# Substitutions in a minibinder against a sigma-70 region 4 protein

The target was an RNA polymerase sigma-70 region 4 domain-containing protein from Lachnoclostridium.

Target sequence: MTEIEKKKEYLKSYRNLCNKIKALQEQKYSLIETMTSVKAQSYDGMPKANSISDLSDYMVKLDAVMRSIDDINALCLARKIQIETSIANMSDGMECNILHKRYIMFKSWEVIGIETGYCVKQVQRIHGKALQHFEFGGNVNEKE

Starting minibinder sequence: DDRREREFRRQIQFLGRLIAILIEDDAIAGSGEDSGESAERTERIIRALINLLIALLAAYKRSQ

Predicted complex (target, then binder):
Amino acid sequence: MTEIEKKKEYLKSYRNLCNKIKALQEQKYSLIETMTSVKAQSYDGMPKANSISDLSDYMVKLDAVMRSIDDINALCLARKIQIETSIANMSDGMECNILHKRYIMFKSWEVIGIETGYCVKQVQRIHGKALQHFEFGGNVNEKE
Amino acid sequence: DDRREREFRRQIQFLGRLIAILIEDDAIAGSGEDSGESAERTERIIRALINLLIALLAAYKRSQ
Repeated sequence: MTEIEKKKEYLKSYRNLCNKIKALQEQKYSLIETMTSVKAQSYDGMPKANSISDLSDYMVKLDAVMRSIDDINALCLARKIQIETSIANMSDGMECNILHKRYIMFKSWEVIGIETGYCVKQVQRIHGKALQHFEFGGNVNEKE
Repeated sequence: DDRREREFRRQIQFLGRLIAILIEDDAIAGSGEDSGESAERTERIIRALINLLIALLAAYKRSQ
């Protein structure tokens, strides 16, 4: 709603895509575990025709999840580059550094403080100024 | 017969590709040191897929 809230949501969007990939990866692994567990129960004999049909159903589901992961990975990379470009347009070097560490490298305030030589309160104050100075840039359409 | 043969080949090829993808993904992620349990899960999955592939190949050989 506010300008600062819009900037923050934009800066968080890379992390959100990364989290979506993690959820899809879990779906993939769970499907594979289910697929192999069902076939393990029938393994003492050879797979029957019905077992072959069931495997084909899992193959379809896995292909769909894997395609979704590929699509989101591409979006994730594009968003990272967009955010990095917008951060690089800022004139203050420390503000750039803190935004990159926070929103691209996913570092905690404490880690950022150690690396920059500021206490956490000072890091958060500079971050607040960085959000005020941050401007949408590059190939980003942030009008709506 | 020909239908069953084509189905075996498709499934064997899919499992082979899936195993290769998971091995490559695990090698890339394995440079990370924070997820010993995640690495063990992935290795169990790869072994289970290999065992499934071996069983499928045995079924294919018997159908020859």

All structures and changes in binding described here were predicted by computation, and none was confirmed by measurement.

1. R10K was predicted to weaken binding greatly, and the starting sequence remained the working design. Arg10, in the binder's first helix, had only grazed target Met59, yet with lysine there the binder could not be placed reliably on the target. Lysine keeps the positive charge, and so faint a contact did not explain so large a loss.

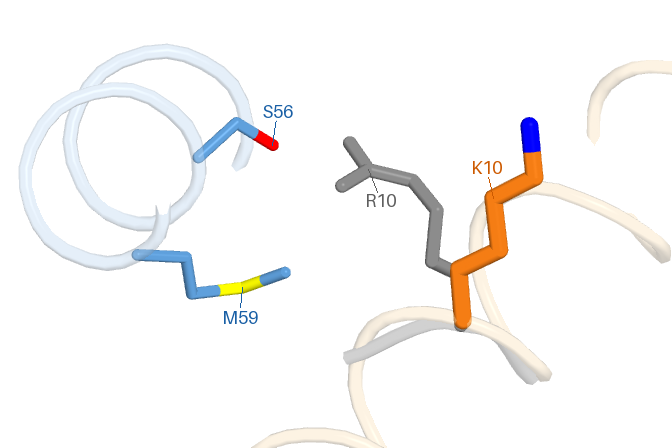
R10K overlaid on the earlier pose near target Ser56 and Met59, with the old side chain gray, the new one orange and target residues blue. Throughout, dashed lines are the polar contacts of just the one model drawn; the text goes by what most predictions agree on, which may be fewer bonds.

2. T42L strengthened the modelled interaction and became the working design. Thr42, in the binder's second helix, had scarcely reached target Tyr29, whereas leucine packed against it. The longer, nonpolar side chain probably covered the aromatic ring better than a short, partly polar one could. The first helix also gained contacts: binder Leu22 met target Tyr29 and Ile32, and binder Phe14 met target Met66.

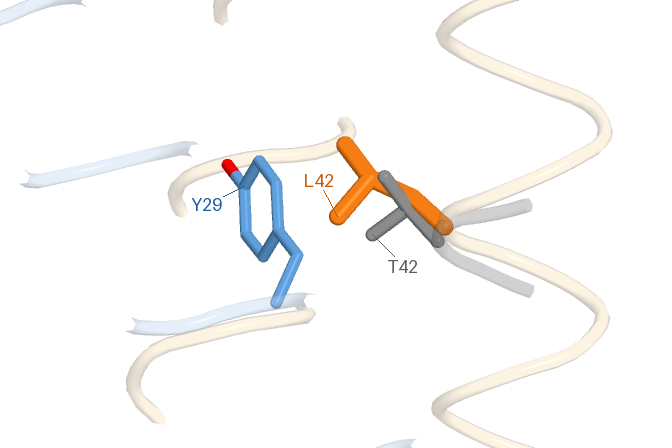
T42L beside target Tyr29.

3. E7Y/F14V/R41Y scored far below the working design and was dropped. Binder Glu7 had formed a hydrogen bond with target Ser56, Phe14 had rested against target Met59, Leu62 and Met66, and Arg41 had formed salt bridges with target Glu26 and Glu33. The mutant had no dependable pose. Valine offers much less hydrophobic surface than phenylalanine, and tyrosine cannot form a salt bridge, so either substitution could have been costly, but their effects were not separated.

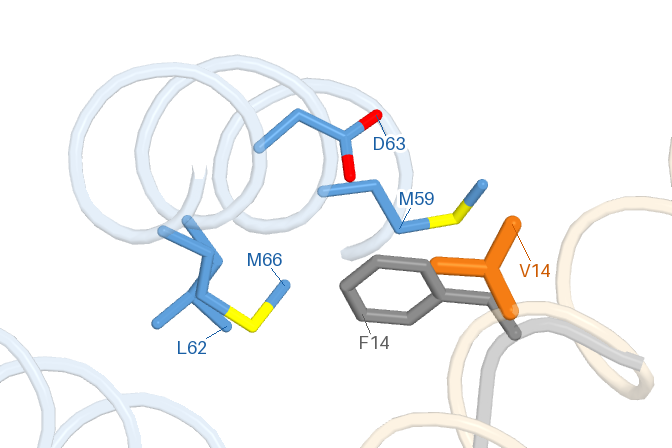
F14V overlaid on the earlier pose, with target Met59, Leu62, Asp63 and Met66.

4. E7R left predicted binding about the same and was not kept. Binder Glu7 gave up its hydrogen bond to target Ser56, and the arginine lay against target Ile52 instead, presumably using the nonpolar stem of its side chain. Tolerance of a charge reversal suggested that this first-helix position did not need an acid.

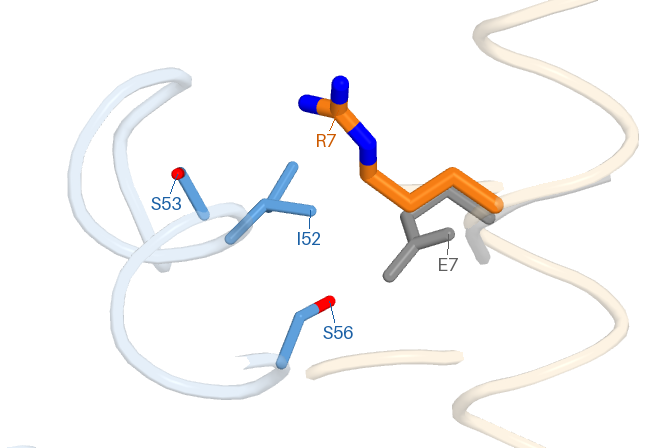
E7R with target Ile52, Ser53 and Ser56.

5. R10L scored level with the working design, which was retained. Leucine made no lasting contact with the target, where arginine had brushed Met59. Elsewhere, binder Glu7 lost its bond to target Ser56, Phe14 lost target Met66, and Leu22 lost target Tyr29, all without evident cost. Since an uncharged residue was accepted at position 10, the earlier result with lysine could not be attributed to a need for arginine or its charge.

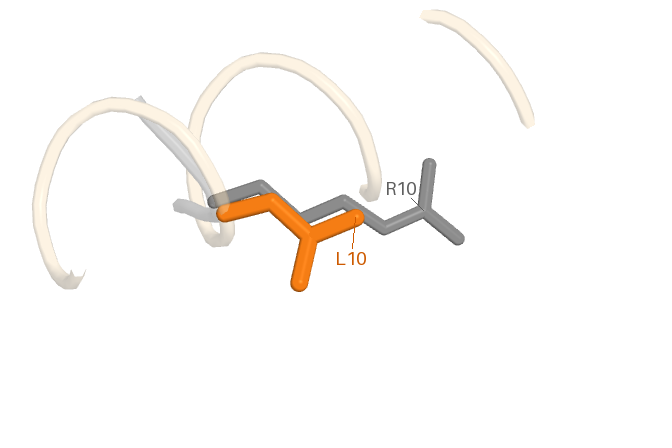
R10L, with no target residue near enough to be drawn.

6. R4A was strongly disfavored by the calculation and was set aside. Neither arginine nor alanine at this position, near the start of the first helix, touched the target consistently. The binder nevertheless shifted, and its Glu7 lost the hydrogen bond to target Ser56. That bond had been lost without penalty in mutants 4 and 5, so the contacts left this result unexplained.

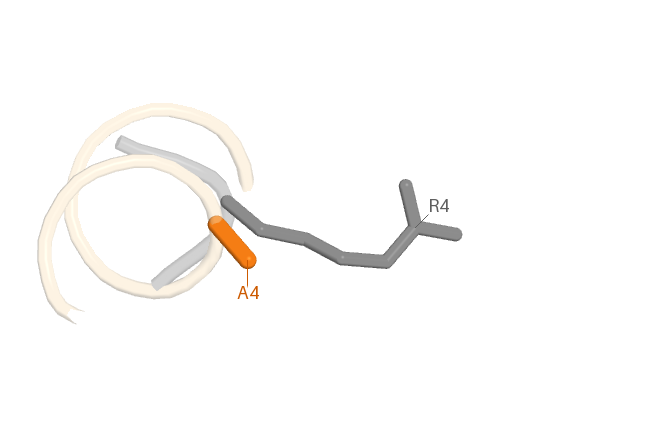
R4A with the old binder overlaid on the new pose and no target residue in range.

7. Q11A made little difference to the modelled interaction and was not carried forward. Binder Gln11, in the first helix, had formed a hydrogen bond with the backbone of target Ile52 and lain against Leu55 and Met59. Alanine only skimmed those last two residues, and the bond from binder Glu7 to target Ser56 also disappeared. These polar contacts apparently contributed little on balance, perhaps because exposed groups can bond to water just as well.

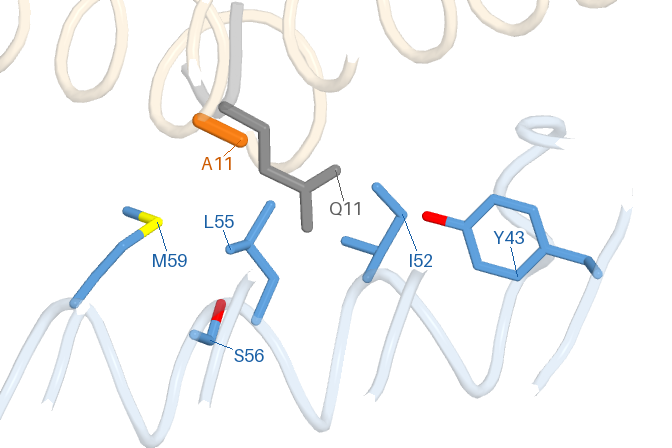
Q11A with target Tyr43, Ile52, Leu55, Ser56 and Met59.

8. Q11H/F14W/D25M was neither favored nor disfavored by the calculation, and the working design stood. Binder His11 stayed against target Leu55 and Met59 but bonded to Ser56 in place of the Ile52 backbone. Trp14 kept target Met59 and Leu62, exchanged Met66 for Met35, and formed a hydrogen bond with Asp63, which its ring NH can do and phenylalanine cannot. Farther along the helix, binder Asp25 had made a salt bridge with target Lys28 and a hydrogen bond with Tyr29; methionine only brushed those residues and Gln25. Binder Leu22 also lost target Tyr29 and Ile32, and Glu7 lost its bond to Ser56. Gains and losses may have cancelled, but position 14 evidently had room for a larger ring.

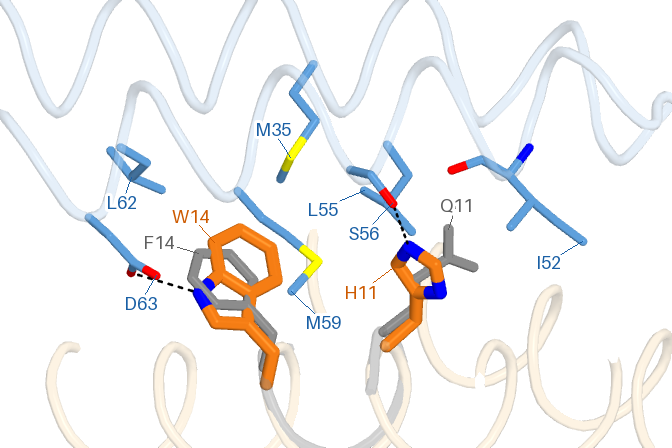
Q11H and F14W with target Met35, Ile52, Leu55, Ser56, Met59, Leu62 and Asp63.

9. With E33R/R41K/L49F, the modelled interaction became much weaker, and the mutant was discarded. The binder's own Glu33 lay in a loop and had no regular contact with the target. In the second helix, Arg41 had paired with target Glu26 and Glu33, and Leu49 had sat against target Ile32 and Thr36. No trustworthy complex emerged for the mutant. Lysine may bridge two carboxylates less well than arginine's broad guanidinium group, and phenylalanine may have crowded the leucine's site, but no single cause was established.

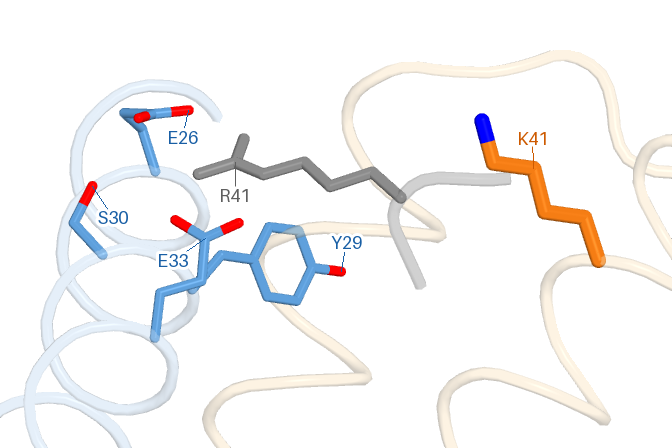
R41K overlaid on the earlier pose, with target Glu26, Tyr29, Ser30 and Glu33.

10. L22V/I45F/A55Q was predicted to weaken binding sharply and was not adopted. Binder Leu22 and Ile45, one from each helix, had both contacted target Tyr29 and Ile32, with Ile45 also reaching Glu33. Binder Ala55 had no persistent contact. The mutant's position on the target was uncertain. Shortening one side chain while enlarging the other could have spoiled their shared fit, although an effect of Gln55 could not be excluded.

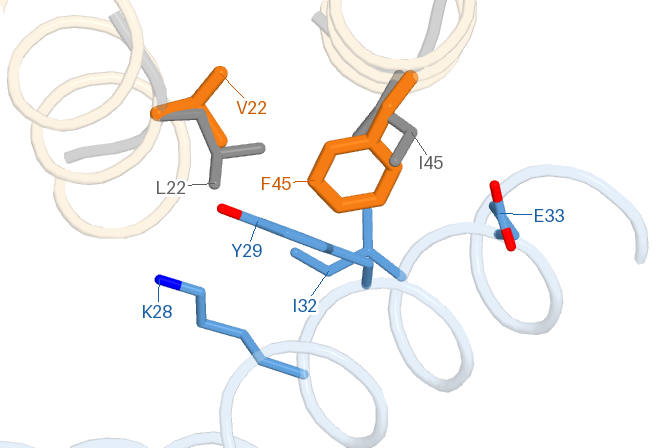
I45F and L22V overlaid on the earlier pose, with target Lys28, Tyr29, Ile32 and Glu33.

11. R4Y/Q11M/A27E produced no appreciable change in predicted binding and was not retained. Binder Tyr4 lightly touched target Ala49, while position 27 stayed clear of the target as either residue. Met11 replaced glutamine's backbone hydrogen bond with nonpolar contact, lying against target Ile52, Leu55 and Met59. Binder Phe8 newly reached target Pro47, Phe14 reached Asp63, and Leu15 reached Met59. The broader contact brought no net advantage in the calculation.

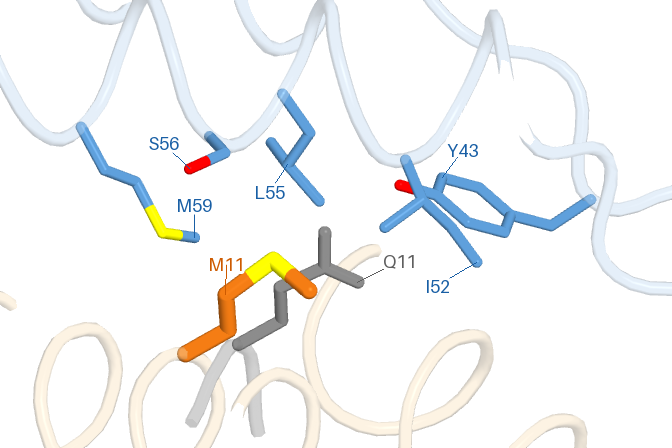
Q11M, from the triple mutant, with target Tyr43, Ile52, Leu55, Ser56 and Met59.

12. R4K scored about the same as the working design and did not replace it. Like arginine, lysine made no sustained contact with the target, though binder Gln11 lost its hydrogen bond to the backbone of target Ile52. Lysine and tyrosine had now both appeared at position 4 without penalty, whereas alanine had not. A larger side chain might have mattered there, but the contacts did not show why.

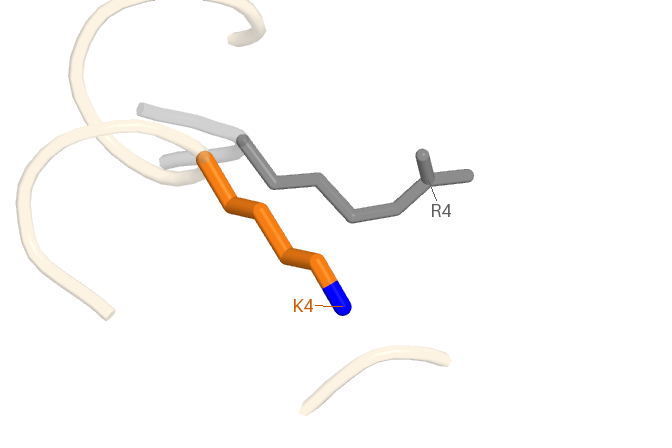
R4K with the old binder overlaid on the new pose and no target residue close by.

13. The calculation heavily disfavored R4Q/L22Y/L42I, and the working design was unchanged. Binder Gln4 reached target Ile52, and Tyr22 kept leucine's contacts with target Tyr29 and Ile32 while adding a hydrogen bond to Lys28. Binder Leu52 and Leu56 also settled against target Met35 and Leu55, respectively. However, Ile42 no longer held target Tyr29, binder Asp25 lost its bonds to Lys28 and Tyr29, and Phe14 lost target Met66. Isoleucine branches closer to the backbone than leucine, as threonine does, and may likewise have fallen short of the ring. That reading agreed with mutant 2, although L42I was not tested alone.

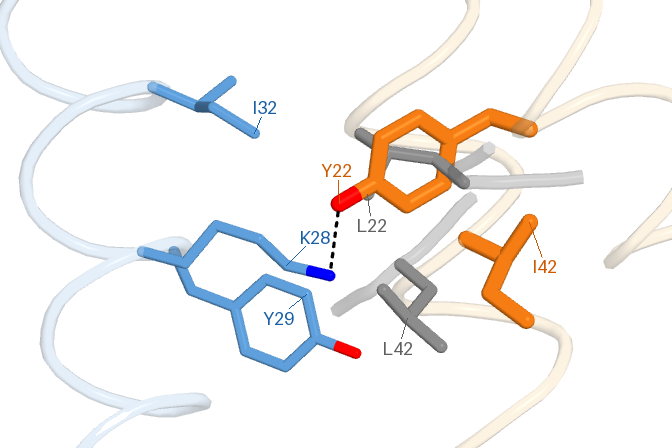
L22Y and L42I with target Lys28, Tyr29 and Ile32.

14. Q11M on its own left the modelled interaction essentially unchanged and was not kept. Methionine again lay against target Ile52, Leu55 and Met59 without glutamine's backbone bond, and binder Phe14 and Leu15 again gained target Asp63 and Met59, respectively. Binder Glu7 lost its bond to target Ser56, and Leu22 lost Tyr29 and Ile32. With alanine, histidine and methionine all accommodated, position 11 appeared permissive despite lying in the interface.

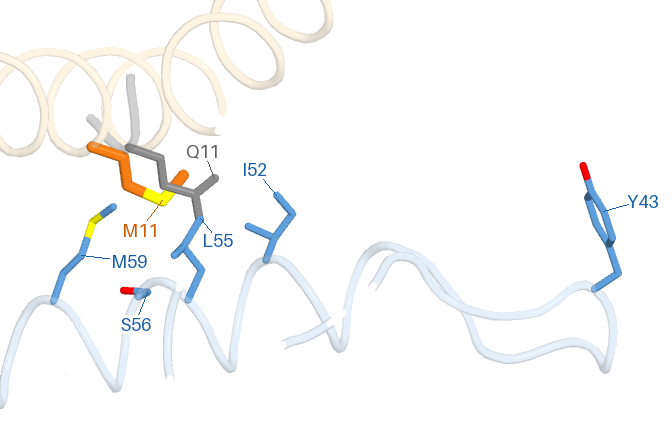
Q11M alone, with target Tyr43, Ile52, Leu55, Ser56 and Met59.

15. R4K/F14K/L56I scored well below the working design and was abandoned. Binder Arg4 had stood clear of the target, Phe14 had covered target Met59, Leu62 and Met66, and Leu56, in the second helix, had just grazed target Leu55. The mutant yielded no reliable binding arrangement. R4K had been neutral alone, which pointed toward the other substitutions. Placing a charged lysine on a hydrophobic patch was a plausible cause, but L56I could also have contributed.

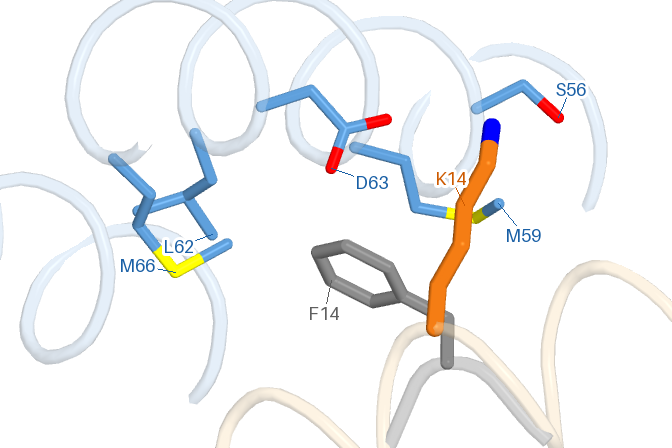
F14K overlaid on the earlier pose, with target Ser56, Met59, Leu62, Asp63 and Met66.

16. R4Y/F8L/I45L was predicted to strengthen binding and became the working design. Binder positions 4 and 8 had lacked stable contacts; now Tyr4 rested against target Ile52 and Leu8 touched it lightly. Leu45 met the same target residues as isoleucine had, namely Tyr29, Ile32 and Glu33. Binder Phe14 gained target Asp63, Leu15 gained Met59, and Leu56 closed on Leu55. Better nonpolar cover of Ile52 may have helped, as may leucine's different shape and greater helical preference at position 45. No substitution could be credited individually, and R4Y had already appeared in a neutral mutant.

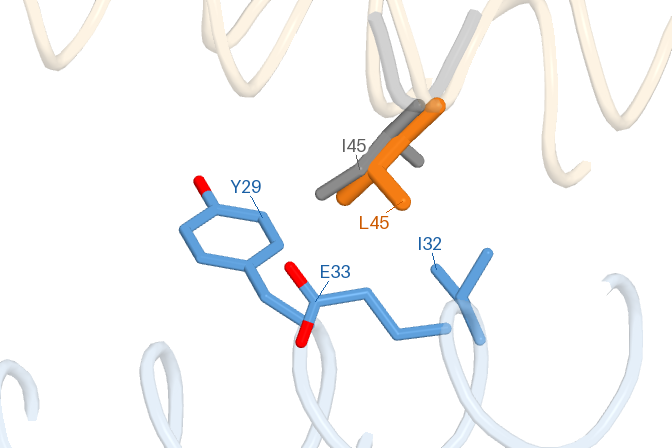
I45L with target Tyr29, Ile32 and Glu33.

17. L18Q made the modelled interaction far weaker and was not carried forward. Binder Leu18, in the middle of the first helix, had lain against target Ile32 and Met66. Glutamine kept no consistent contact, and the binder took up a different pose. The two side chains are similar in size, so the likely difficulty was polarity: an amide is costly to bury against hydrocarbon and thioether groups that cannot replace its hydrogen bonds to water.

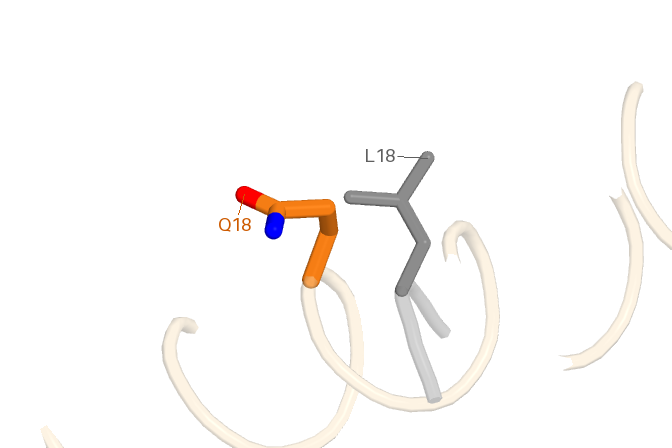
L18Q with the old binder overlaid on the new pose and no target residue near enough to show.

18. L56F was predicted to weaken binding severely, so the working design was retained. Binder Leu56 had fitted against target Leu55, and with phenylalanine the complex could no longer be modelled with confidence. Both residues are hydrophobic, which suggested a problem of shape, with the larger, rigid ring unable to occupy the leucine's place.

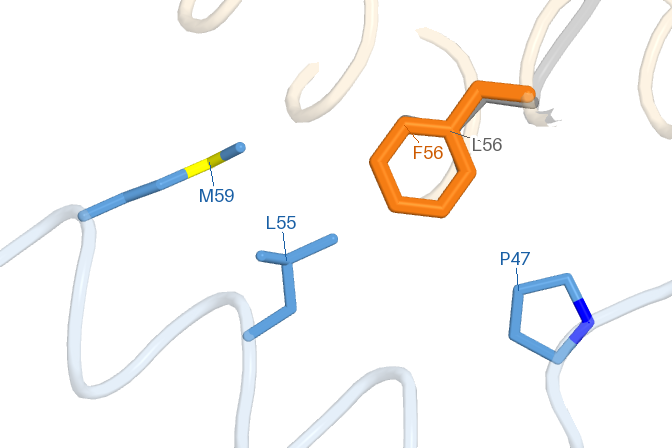
L56F overlaid on the earlier pose, with target Pro47, Leu55 and Met59.

The best design was mutant 16, which carried R4Y/F8L/T42L/I45L relative to the start. It scored far above the starting design in predicted binding, and its interface was modelled with confidence.

Final sequence: DDRYERELRRQIQFLGRLIAILIEDDAIAGSGEDSGESAERLERLIRALINLLIALLAAYKRSQ

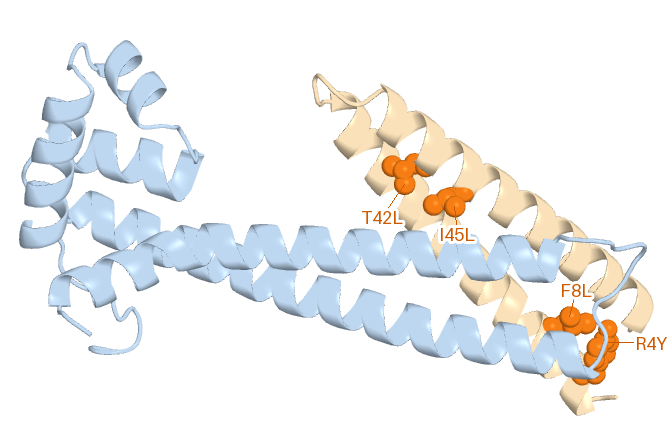
The final complex, with the target pale blue, the binder pale orange and the side chains that differ from the start shown as orange spheres.

For this target, the predictions favored two helices presenting well-fitted nonpolar side chains. Binder Leu22, Leu42, Leu45 and Leu49 covered the surface around target Tyr29, Ile32 and Thr36, while Leu18 spanned Ile32 and Met66. Single substitutions gave the clearest support to leucine at positions 18, 42 and 56, the last facing target Leu55. Position 14 appeared to need a large aromatic residue over target Met59 and Leu62. Tyr4, Leu8 and Leu45 were favored as a set, with the first two at target Ile52.

Among the polar contacts, binder Arg41 complemented target Glu26 and Glu33 and seemed worth preserving, although it was only ever changed alongside other residues. Binder Asp25 paired with target Lys28 but was replaceable in one combination, and positions 7 and 11 tolerated loss of their hydrogen bonds. The calculations argued against polar glutamine at position 18, bulky phenylalanine at 56 and, for reasons the contacts did not reveal, alanine at 4 and lysine at 10. With less certainty, they also disfavored a small or charged residue at 14, side chains branched near the backbone at 22 and 42, and aromatic rings at 45 and 49.